Interviewer: The target is a DUF4183 domain-containing protein from Bacillales, possibly just one domain of it: MRSNDYSKHSFCTNKCSCCRCHGQICPPIWLIDFLEEIQKSKNSPLKVETFQYYTISDGEKKVYTDDDELLYYGKVGIKDPNDISFTNLFINGILQPPAIFSFQKGILTLNSIDPPLEGTPIIVQFIKIVN

The starting antibody Fv, numbered sequentially along its heavy (H:) and light (L:) chains, is: VH: QVQLVQSGAEVKKPGSSVKVSCKASGYTFTDYPINWVRQAPGQGLEWMGEIDPADDKTYYNEKFKAKATITADKSTSTAYMELSSLRSEDTAVYYCARPDVSSINAFAYWGQGTTVTVSS VL: DIQMTQSPSSLSASVGDRVTITCRASQDIKKILNWYQQKPGKAPKLLIYYASKLQSGVPSRFSGSGSGTDFTFTISSLQPEDIATYFCQQMYKRPATFGGGTKVEIK

Structure prediction before any mutation:
């Protein structure tokens, strides 16, 4: 973001209609335009990057690695929690409570008592909020 | 109930194009990709490509990348496949298909198929 | 691309017979293999996914087994309505690929 050096007050631009109205001092057009862009940015939704790791339960294991990933939907890997804003786990399409899983880079652990039934899809959605 | 209803049969001349539609109902259209599969007469099945209607991201089988263009219209819940520069070997039945939540790596739902006949 | 080799290409059997179809992948596809039934003039119908999981509404006489590269589909007791062509399909990697099909007929 650029700010105007206001010590150069005499540089009210030729395009600043406020400077010509009734002798009033008004901000230059570039400053008005800049403030409008800030206002629009404050009202816009934040951008996100979404990554989805897909796997399928074997009915027994609760620890999943990058080697367990289904490659058809892409090779994403299990993200580092430090690089991610929040994470959703879906088992058979049903969103799971945060307490039932944990992860670190390359490793996902299910903390549930029983593993999902064999053949059950497991999807981890990693969401990164970006500037 | 999930349904995929395709457009009717087409008879085309070589060098022309055709656009096949696949109208989805009974579910949220943007939740699942739509896949296209062809079957030449007396032949097996070939996957042609897919589209994710949520973001319009497409993936093509390299064999069909120059032949087929896959699109989707969220407002009508309809996927399309356009075949360009038709030749006689493009004569086939074209299916749309999608996975299901419990079988994400299989095609649980299929359209009825659209027969495209290319003849001189 | 992963090639799927299906055998036999056709077979004839009597009602009540056990029918076995095999499918071989050119590389390891884990258990990401599906079986479809197709009757003339109809769309394929999913029977088996994840090598062995029975799709909802599919009779229990249909079964599948295998992992890695070698897979088997079985009809335990062939019925007249089972006359169809059967296809295996891998969906482990893009592009998804199908076997050549097995036409099953009644003697």
């Amino acid at each position: 973001m650029r700010s105007n050096d206001y010590s150069k007050h005499s540089f009210c631009t030729n395009k600043c209609s406020c400077c010509r109205c009734h002798g009033q001092i008004c901000p230059p057009i570039w400053l008005i335009d800049f403030l409008e862009e800030i206002q629009k940015s404050k009202n816009s939704p934040l951008k996100v990057e979404t990554f989805q790791y897909y796997t399928i339960s074997d009915g027994e294991k609760k620890v999943y690695t990058d080697d367990d990933e289904l490659l058809y939907y892409g090779k994403v890997g299990i993200k580092d929690p430090n690089d991610i804003s929040f994470t959703n786990l879906f088992i058979n399409g049903i969103l799971q409570p945060p307490a039932i899983f944990s992860f670190q880079k390359g490793i996902l652990t299910l903390n549930s008592i029983d593993p999902p039934l064999e053949g059950t899809p497991i999807i981890v959605q990693f969401i990164k909020i970006v500037n | 109930q999930v349904q995929l209803v395709q457009s009717g049969a087409e008879v085309k001349k070589p060098g022309s194009s055709v656009k096949v539609s696949c109208k989805a109902s009974g579910y949220t259209f943007t939740d699942y990709p739509i896949n296209w599969v062809r079957q030449a007469p007396g032949q097996g099945l070939e996957w042609m490509g897919e589209i994710d209607p949520a973001d319009d991201k497409t993936y093509y089988n390299e064999k069909f990348k120059a032949k087929a263009t896959i699109t989707a219209d969220k407002s009508t819940s309809t996927a399309y496949m356009e075949l360009s520069s038709l030749r006689s070997e493009d004569t086939a039945v074209y299916y749309c298909a999608r996975p299901d939540v419990s079988s994400i790596n299989a095609f649980a739902y299929w359209g009825q198929g659209t027969t495209v006949t290319v003849s001189s | 691309d992963i090639q799927m080799t299906q055998s036999p290409s056709s077979l004839s059997a009597s009602v009540g017979d056990r029918v076995t179809i095999t499918c071989r992948a050119s590389q390891d596809i884990k258990k990401i293999l599906n079986w479809y039934q197709q009757k003339p003039g109809k769309a394929p119908k999913l029977l088996i996914y994840y090598a062995s999981k029975l799709q909802s509404g599919v009779p229990s006489r249909f079964s599948g087994s295998g992992s890695g590269t070698d897979f088997t589909f079985t009809i335990s007791s062939l019925q007249p309505e089972d006359i169809a062509t059967y296809f295996c399909q891998q969906m482990y990697k893009r592009p998804a690929t199908f076997g050549g099909g097995t036409k099953v007929e009644i003697k």

Designer: The structures are modelled, so every effect on binding is a prediction rather than a measurement.

Interviewer: Is there any binding benefit from L:Y50→P with L:M91→I?

Designer: None, the pair is a predicted liability. L:Y50 in CDR-L2 lies against I56, E118 and G119 (unprefixed residues are the target's), and L:M91 in CDR-L3 against Y72. The variant has no reliable pose, but proline probably cannot cover the same surface as an aromatic ring.

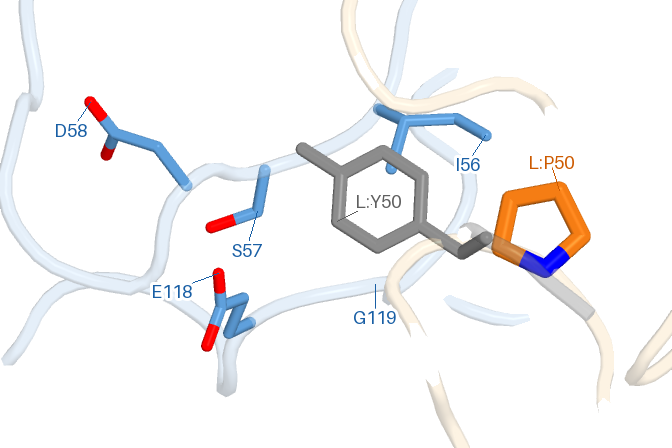
L:Y50→P near target I56, E118 and G119, with the old side chain gray, the new one orange and target residues blue. The close-ups each come from a single predicted structure, whose polar contacts are dashed; the discussion ignores those that don't recur across predictions.

Interviewer: How does H:P99→D with L:M91→F compare with the running best?

Designer: It probably underperforms by far, and its placement is uncertain. H:P99 in CDR-H3 only grazes Y73. Aspartate puts a charge near that ring, while phenylalanine may be too rigid to fit against Y72 as methionine does.

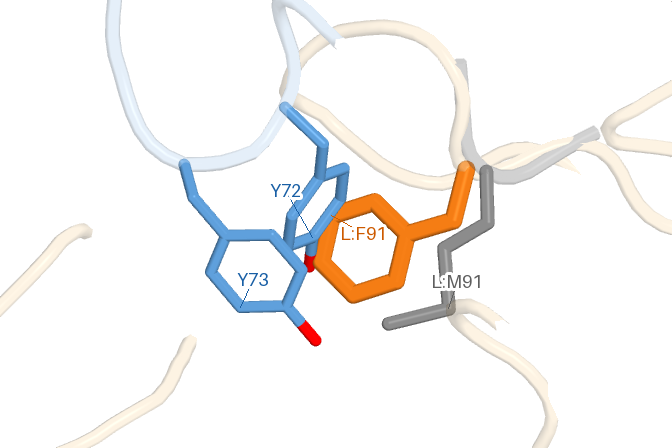
L:M91→F laid onto the earlier pose, with target Y72 and Y73.

Interviewer: Should the variant with H:N35→H, H:S102→T and H:I104→V bind worse?

Designer: Yes, worse is the prediction, with no dependable pose. H:N35 in CDR-H1 and H:S102 in CDR-H3 make only marginal contact. H:I104, however, rests on Y54 and P121 and hydrogen-bonds through its backbone to Y73. The shorter valine may fill that space less well.

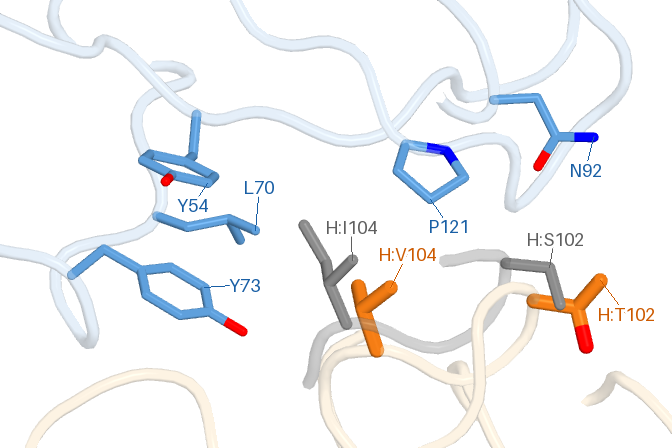
H:I104→V and H:S102→T near target Y54, Y73, N92 and P121.

Interviewer: Characterise the effect of H:S102→D with L:R94→D.

Designer: Strongly unfavourable: predicted binding suffers, and the pose is unresolved. L:R94 in CDR-L3 lies along Y72 and hydrogen-bonds to its backbone, which short, acidic aspartate is unlikely to reproduce. Both substitutions also bring negative charge toward a fairly acidic site.

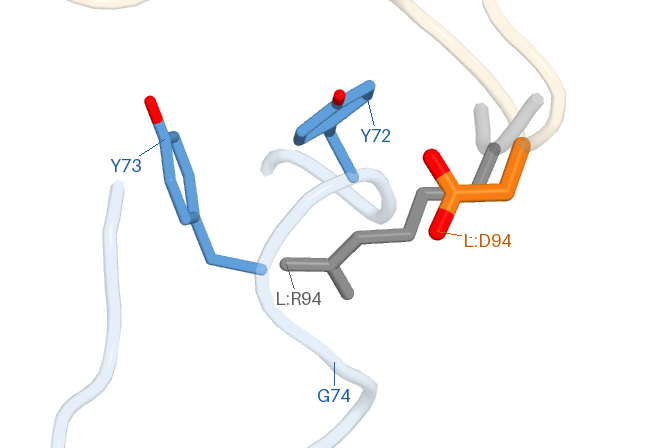
L:R94→D laid onto the earlier pose, with target Y72, Y73 and G74.

Interviewer: Do H:S102→G, H:I104→E and L:Y50→E give better affinity?

Designer: No, far poorer predicted affinity, without a trustworthy pose. Two hydrophobic contacts give way to carboxylates, one by Y54 and P121, the other by I56 and the like-charged E118. Burying those charges is probably costly, and glycine may loosen CDR-H3.

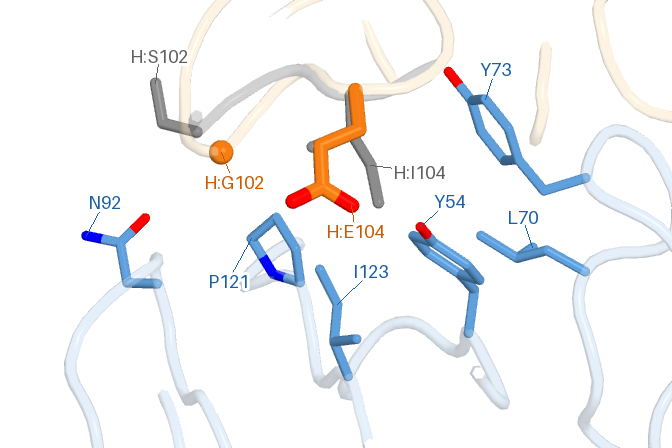
H:I104→E and H:S102→G laid onto the earlier pose, near target Y54, Y73, N92 and P121.

Interviewer: Does binding gain from H:S102→D, H:N105→T and L:Y49→K?

Designer: No, the set is a predicted liability and docks ambiguously. H:S102 skims N92, G119 and P121, H:N105 in CDR-H3 skims L70, Y72 and Y73, and framework L:Y49 just reaches G119. Such light contacts don't explain the loss.

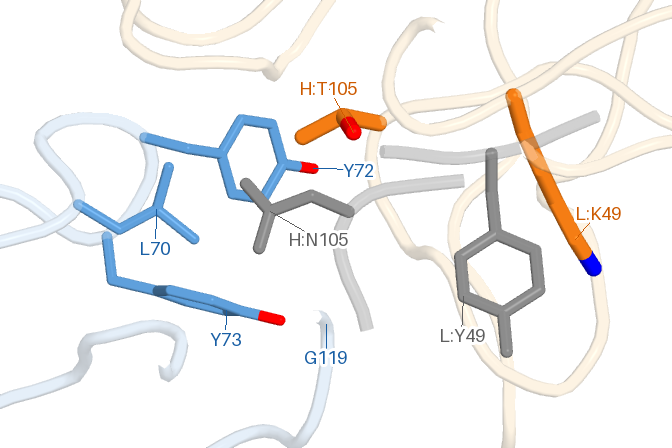
H:N105→T and L:Y49→K near target L70, Y72, Y73 and G119.

Interviewer: Evaluate H:V101→G, H:N105→D and L:I32→G against the running best.

Designer: The variant probably falls far short, and no pose is convincing. L:I32 in CDR-L1 meets L70, and glycine leaves no side chain to do so. H:V101 in CDR-H3 has little contact to lose, but aspartate at H:105 may sit poorly beside leucine and tyrosines.

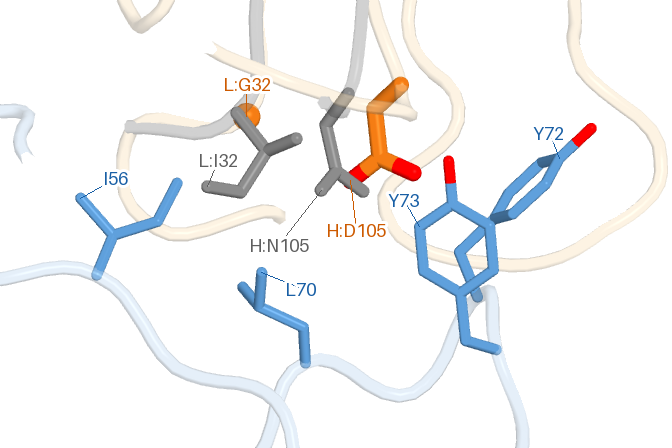
H:N105→D and L:I32→G laid onto the earlier pose, near target I56, L70, Y72 and Y73.

Interviewer: Would L:Y50→I with L:A96→L weaken binding?

Designer: Yes, it should bind far worse, and its position is uncertain. Isoleucine is hydrophobic but offers no flat face to I56, E118 and G119. L:A96 in CDR-L3 already touches Y72, so leucine may crowd that ring.

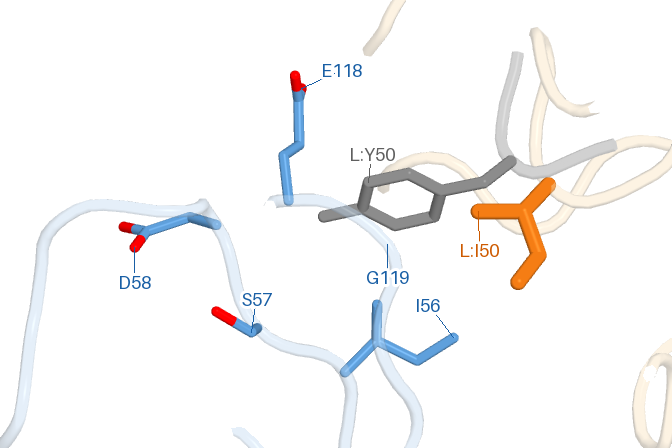
L:Y50→I near target I56, E118 and G119.

Interviewer: What is the effect of H:I104→R with L:R94→G?

Designer: Very unfavourable in the prediction, with no settled pose. Arginine brings a long, charged chain to the hydrophobic spot at Y54 and P121, while glycine removes the side chain that covers and hydrogen-bonds Y72. Either could account for the loss.

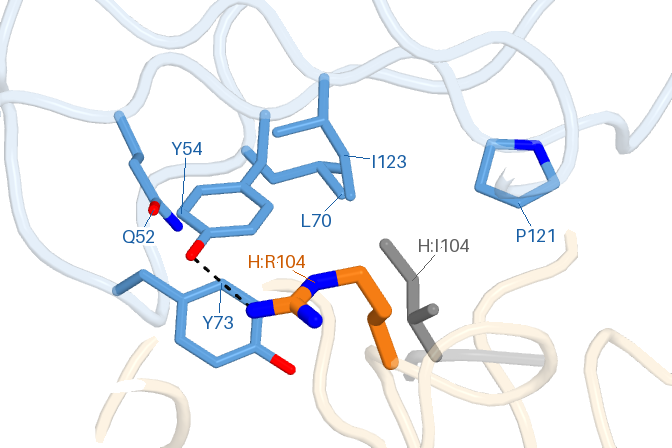
H:I104→R near target Y54, L70, Y73 and P121.

Interviewer: Is affinity better with H:N105→G, L:M91→N and L:R94→L?

Designer: No, it is expected to be much poorer, and the complex cannot be placed reliably. All three positions border Y72. Glycine offers it no side chain, asparagine replaces methionine's nonpolar surface with an amide, and leucine cannot make arginine's hydrogen bond.

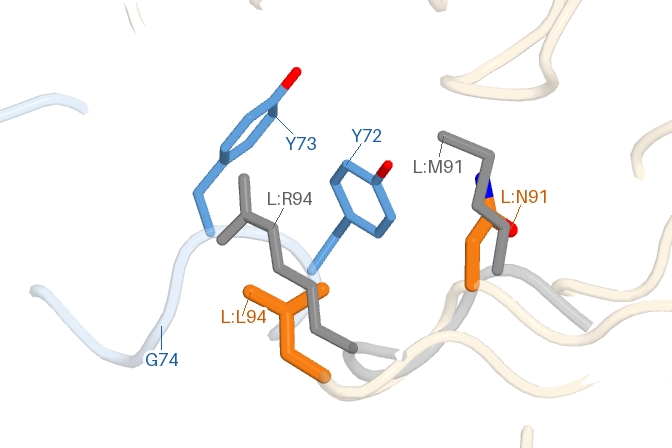
L:R94→L and L:M91→N near target Y72, Y73 and G74.

Interviewer: Is there any benefit from L:I32→Y with L:R94→K?

Designer: Yes, a predicted benefit, and this becomes the running best. Where isoleucine reaches only L70, L:Y32 spans both L70 and I56. L:K94, still long and positive, keeps arginine's contact and hydrogen bond with Y72. Elsewhere, H:N35 gains a hydrogen bond to Y72, H:I104 reaches L70 and H:N105 meets I56. The wider hydrophobic coverage plausibly helps, though neither substitution appears alone.

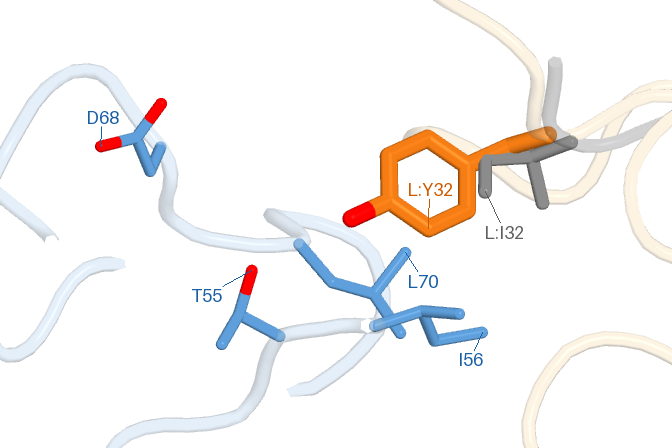
L:I32→Y near target T55, I56, D68 and L70.

Interviewer: How does L:K53→Q with L:M91→I measure up to the new running best?

Designer: It probably does far worse, with no credible pose. L:K53 in CDR-L2 lies against E118 and G119, and glutamine gives up the positive charge beside that acid. Branched isoleucine may also fit Y72 less well than flexible methionine.

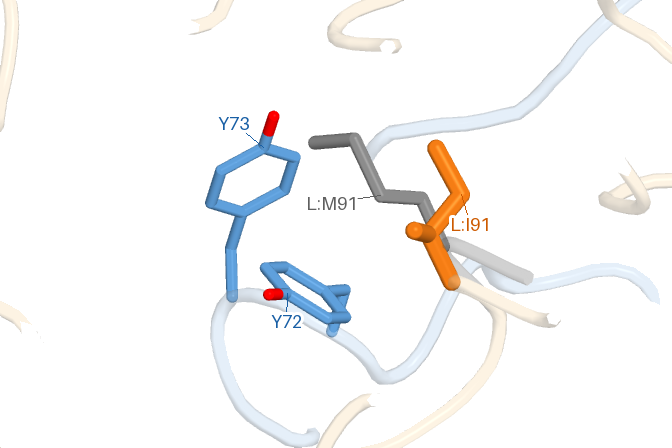
L:M91→I near target Y72 and Y73.

Interviewer: Should H:N35→M, H:I104→M and L:K94→L make binding worse?

Designer: Yes, far worse in the model. H:M35 and L:L94 still touch Y72, the former only faintly, but both hydrogen bonds are gone, as is one from H:W47. H:M104 shifts to I56 and G119, abandoning Y54, L70, P121 and the backbone bond to Y73. New contacts, including a salt bridge from L:K53 to E118, apparently cannot make up for this.

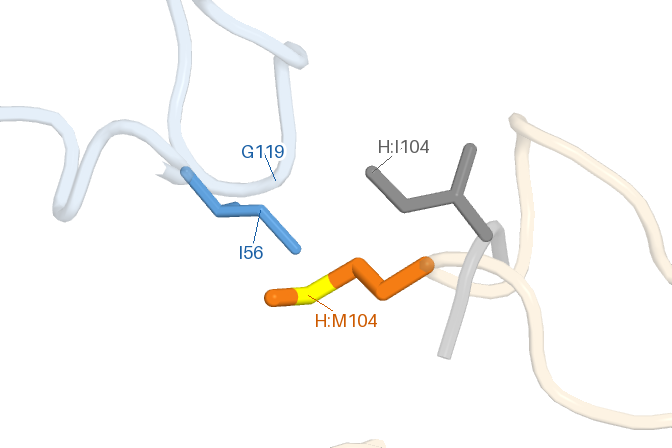
H:I104→M near target I56 and G119, with the old binder laid onto the new pose.

Interviewer: How would you characterise L:Y32→M with L:Y50→R?

Designer: Highly unfavourable for predicted binding, leaving the pose in doubt. Both tyrosines lie against I56, and L:Y50 also hydrogen-bonds to its backbone and covers S57, E118 and G119. Arginine might suit E118, but two flexible chains probably cannot replace two broad rings.

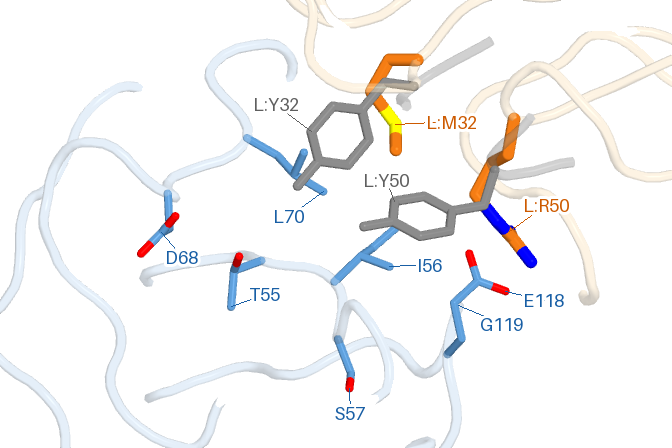
L:Y50→R and L:Y32→M near target I56, S57, L70, E118 and G119.

Interviewer: Do H:P99→I, H:N105→T and L:Y50→F improve affinity?

Designer: Yes, predicted affinity is better, making this the running best. L:F50 loses S57 and the hydrogen bond to I56, but keeps a ring against I56, E118 and G119, and L:Y32 now bonds to the I56 backbone. That suggests the ring matters more than the hydroxyl at L:50. H:T105 adds L70 to its I56 contact, H:I104 trades L70 for I56, and H:I99, like proline, only brushes Y73. The gain comes despite H:N35 and H:W47 losing their hydrogen bonds to Y72. H:N105→T also features in an earlier losing variant, so its company may matter.

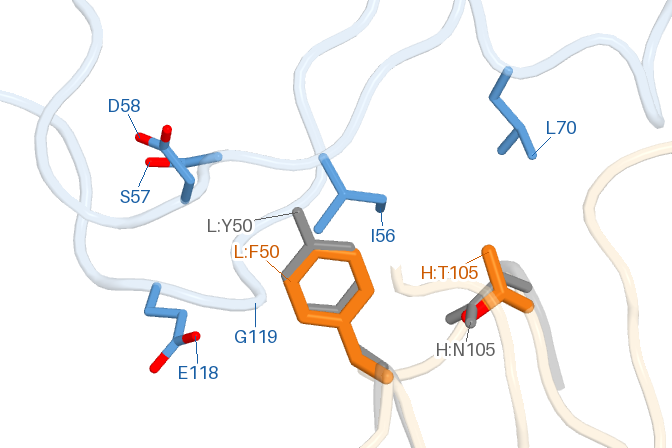
L:Y50→F and H:N105→T near target I56, L70, E118 and G119.

Interviewer: Does H:V101→E with H:S103→N bring any benefit?

Designer: Yes, a benefit is predicted, and both are kept. H:V101 grazes P121, whereas neither new CDR-H3 residue has lasting target contact, and nor does H:S103. H:T105 also loses L70, and L:A96 loses Y72. The contacts don't explain this improvement.

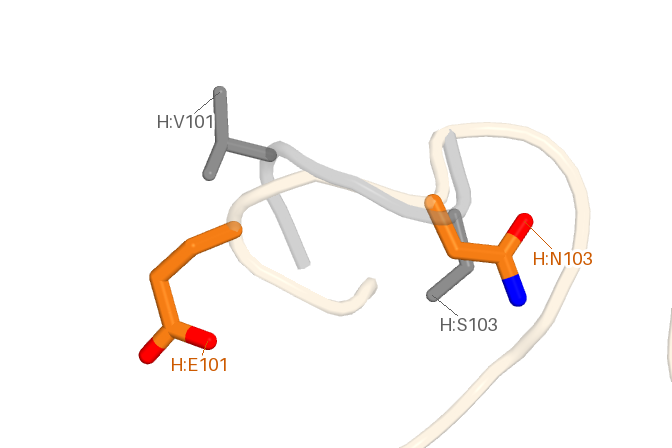
H:V101→E and H:S103→N, with no target residue close enough to be drawn.

Interviewer: Which design is best overall?

Designer: That last variant, with a confidently modelled interface and far better predicted binding than the start. It carries H:P99→I, H:V101→E, H:S103→N, H:N105→T, L:I32→Y, L:Y50→F and L:R94→K: VH: QVQLVQSGAEVKKPGSSVKVSCKASGYTFTDYPINWVRQAPGQGLEWMGEIDPADDKTYYNEKFKAKATITADKSTSTAYMELSSLRSEDTAVYYCARIDESNITAFAYWGQGTTVTVSS VL: DIQMTQSPSSLSASVGDRVTITCRASQDIKKYLNWYQQKPGKAPKLLIYFASKLQSGVPSRFSGSGSGTDFTFTISSLQPEDIATYFCQQMYKKPATFGGGTKVEIK

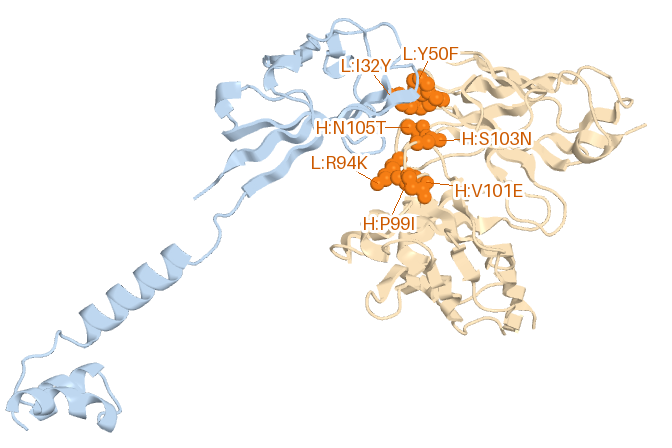
The final complex, with the target pale blue, the binder pale orange and side chains that differ from the start as orange spheres.

Interviewer: What does this target want from a binder?

Designer: The predictions favour hydrophobic coverage of I56 and its surroundings: aromatic rings at L:32 and L:50, threonine at H:105, and isoleucine at H:104, which also meets Y54, Y73 and P121. Around Y72 they favour flexible methionine at L:91 and a long, positive side chain at L:94, while L:Y92 lies against L70 and L71 and forms backbone hydrogen bonds with L71 and Y72. Lysines suit the acidic rim, where L:K31 pairs with E118 and L:K30 bonds to the D67 backbone.

They disfavour charge at H:104, losing either ring, replacing L:M91, and short or purely nonpolar residues at L:94. Acidic substitutions appear only in losing variants, except at H:101, where glutamate stays clear of the target. Because substitutions always come in groups, these preferences are inferred from the pattern, and none is established singly.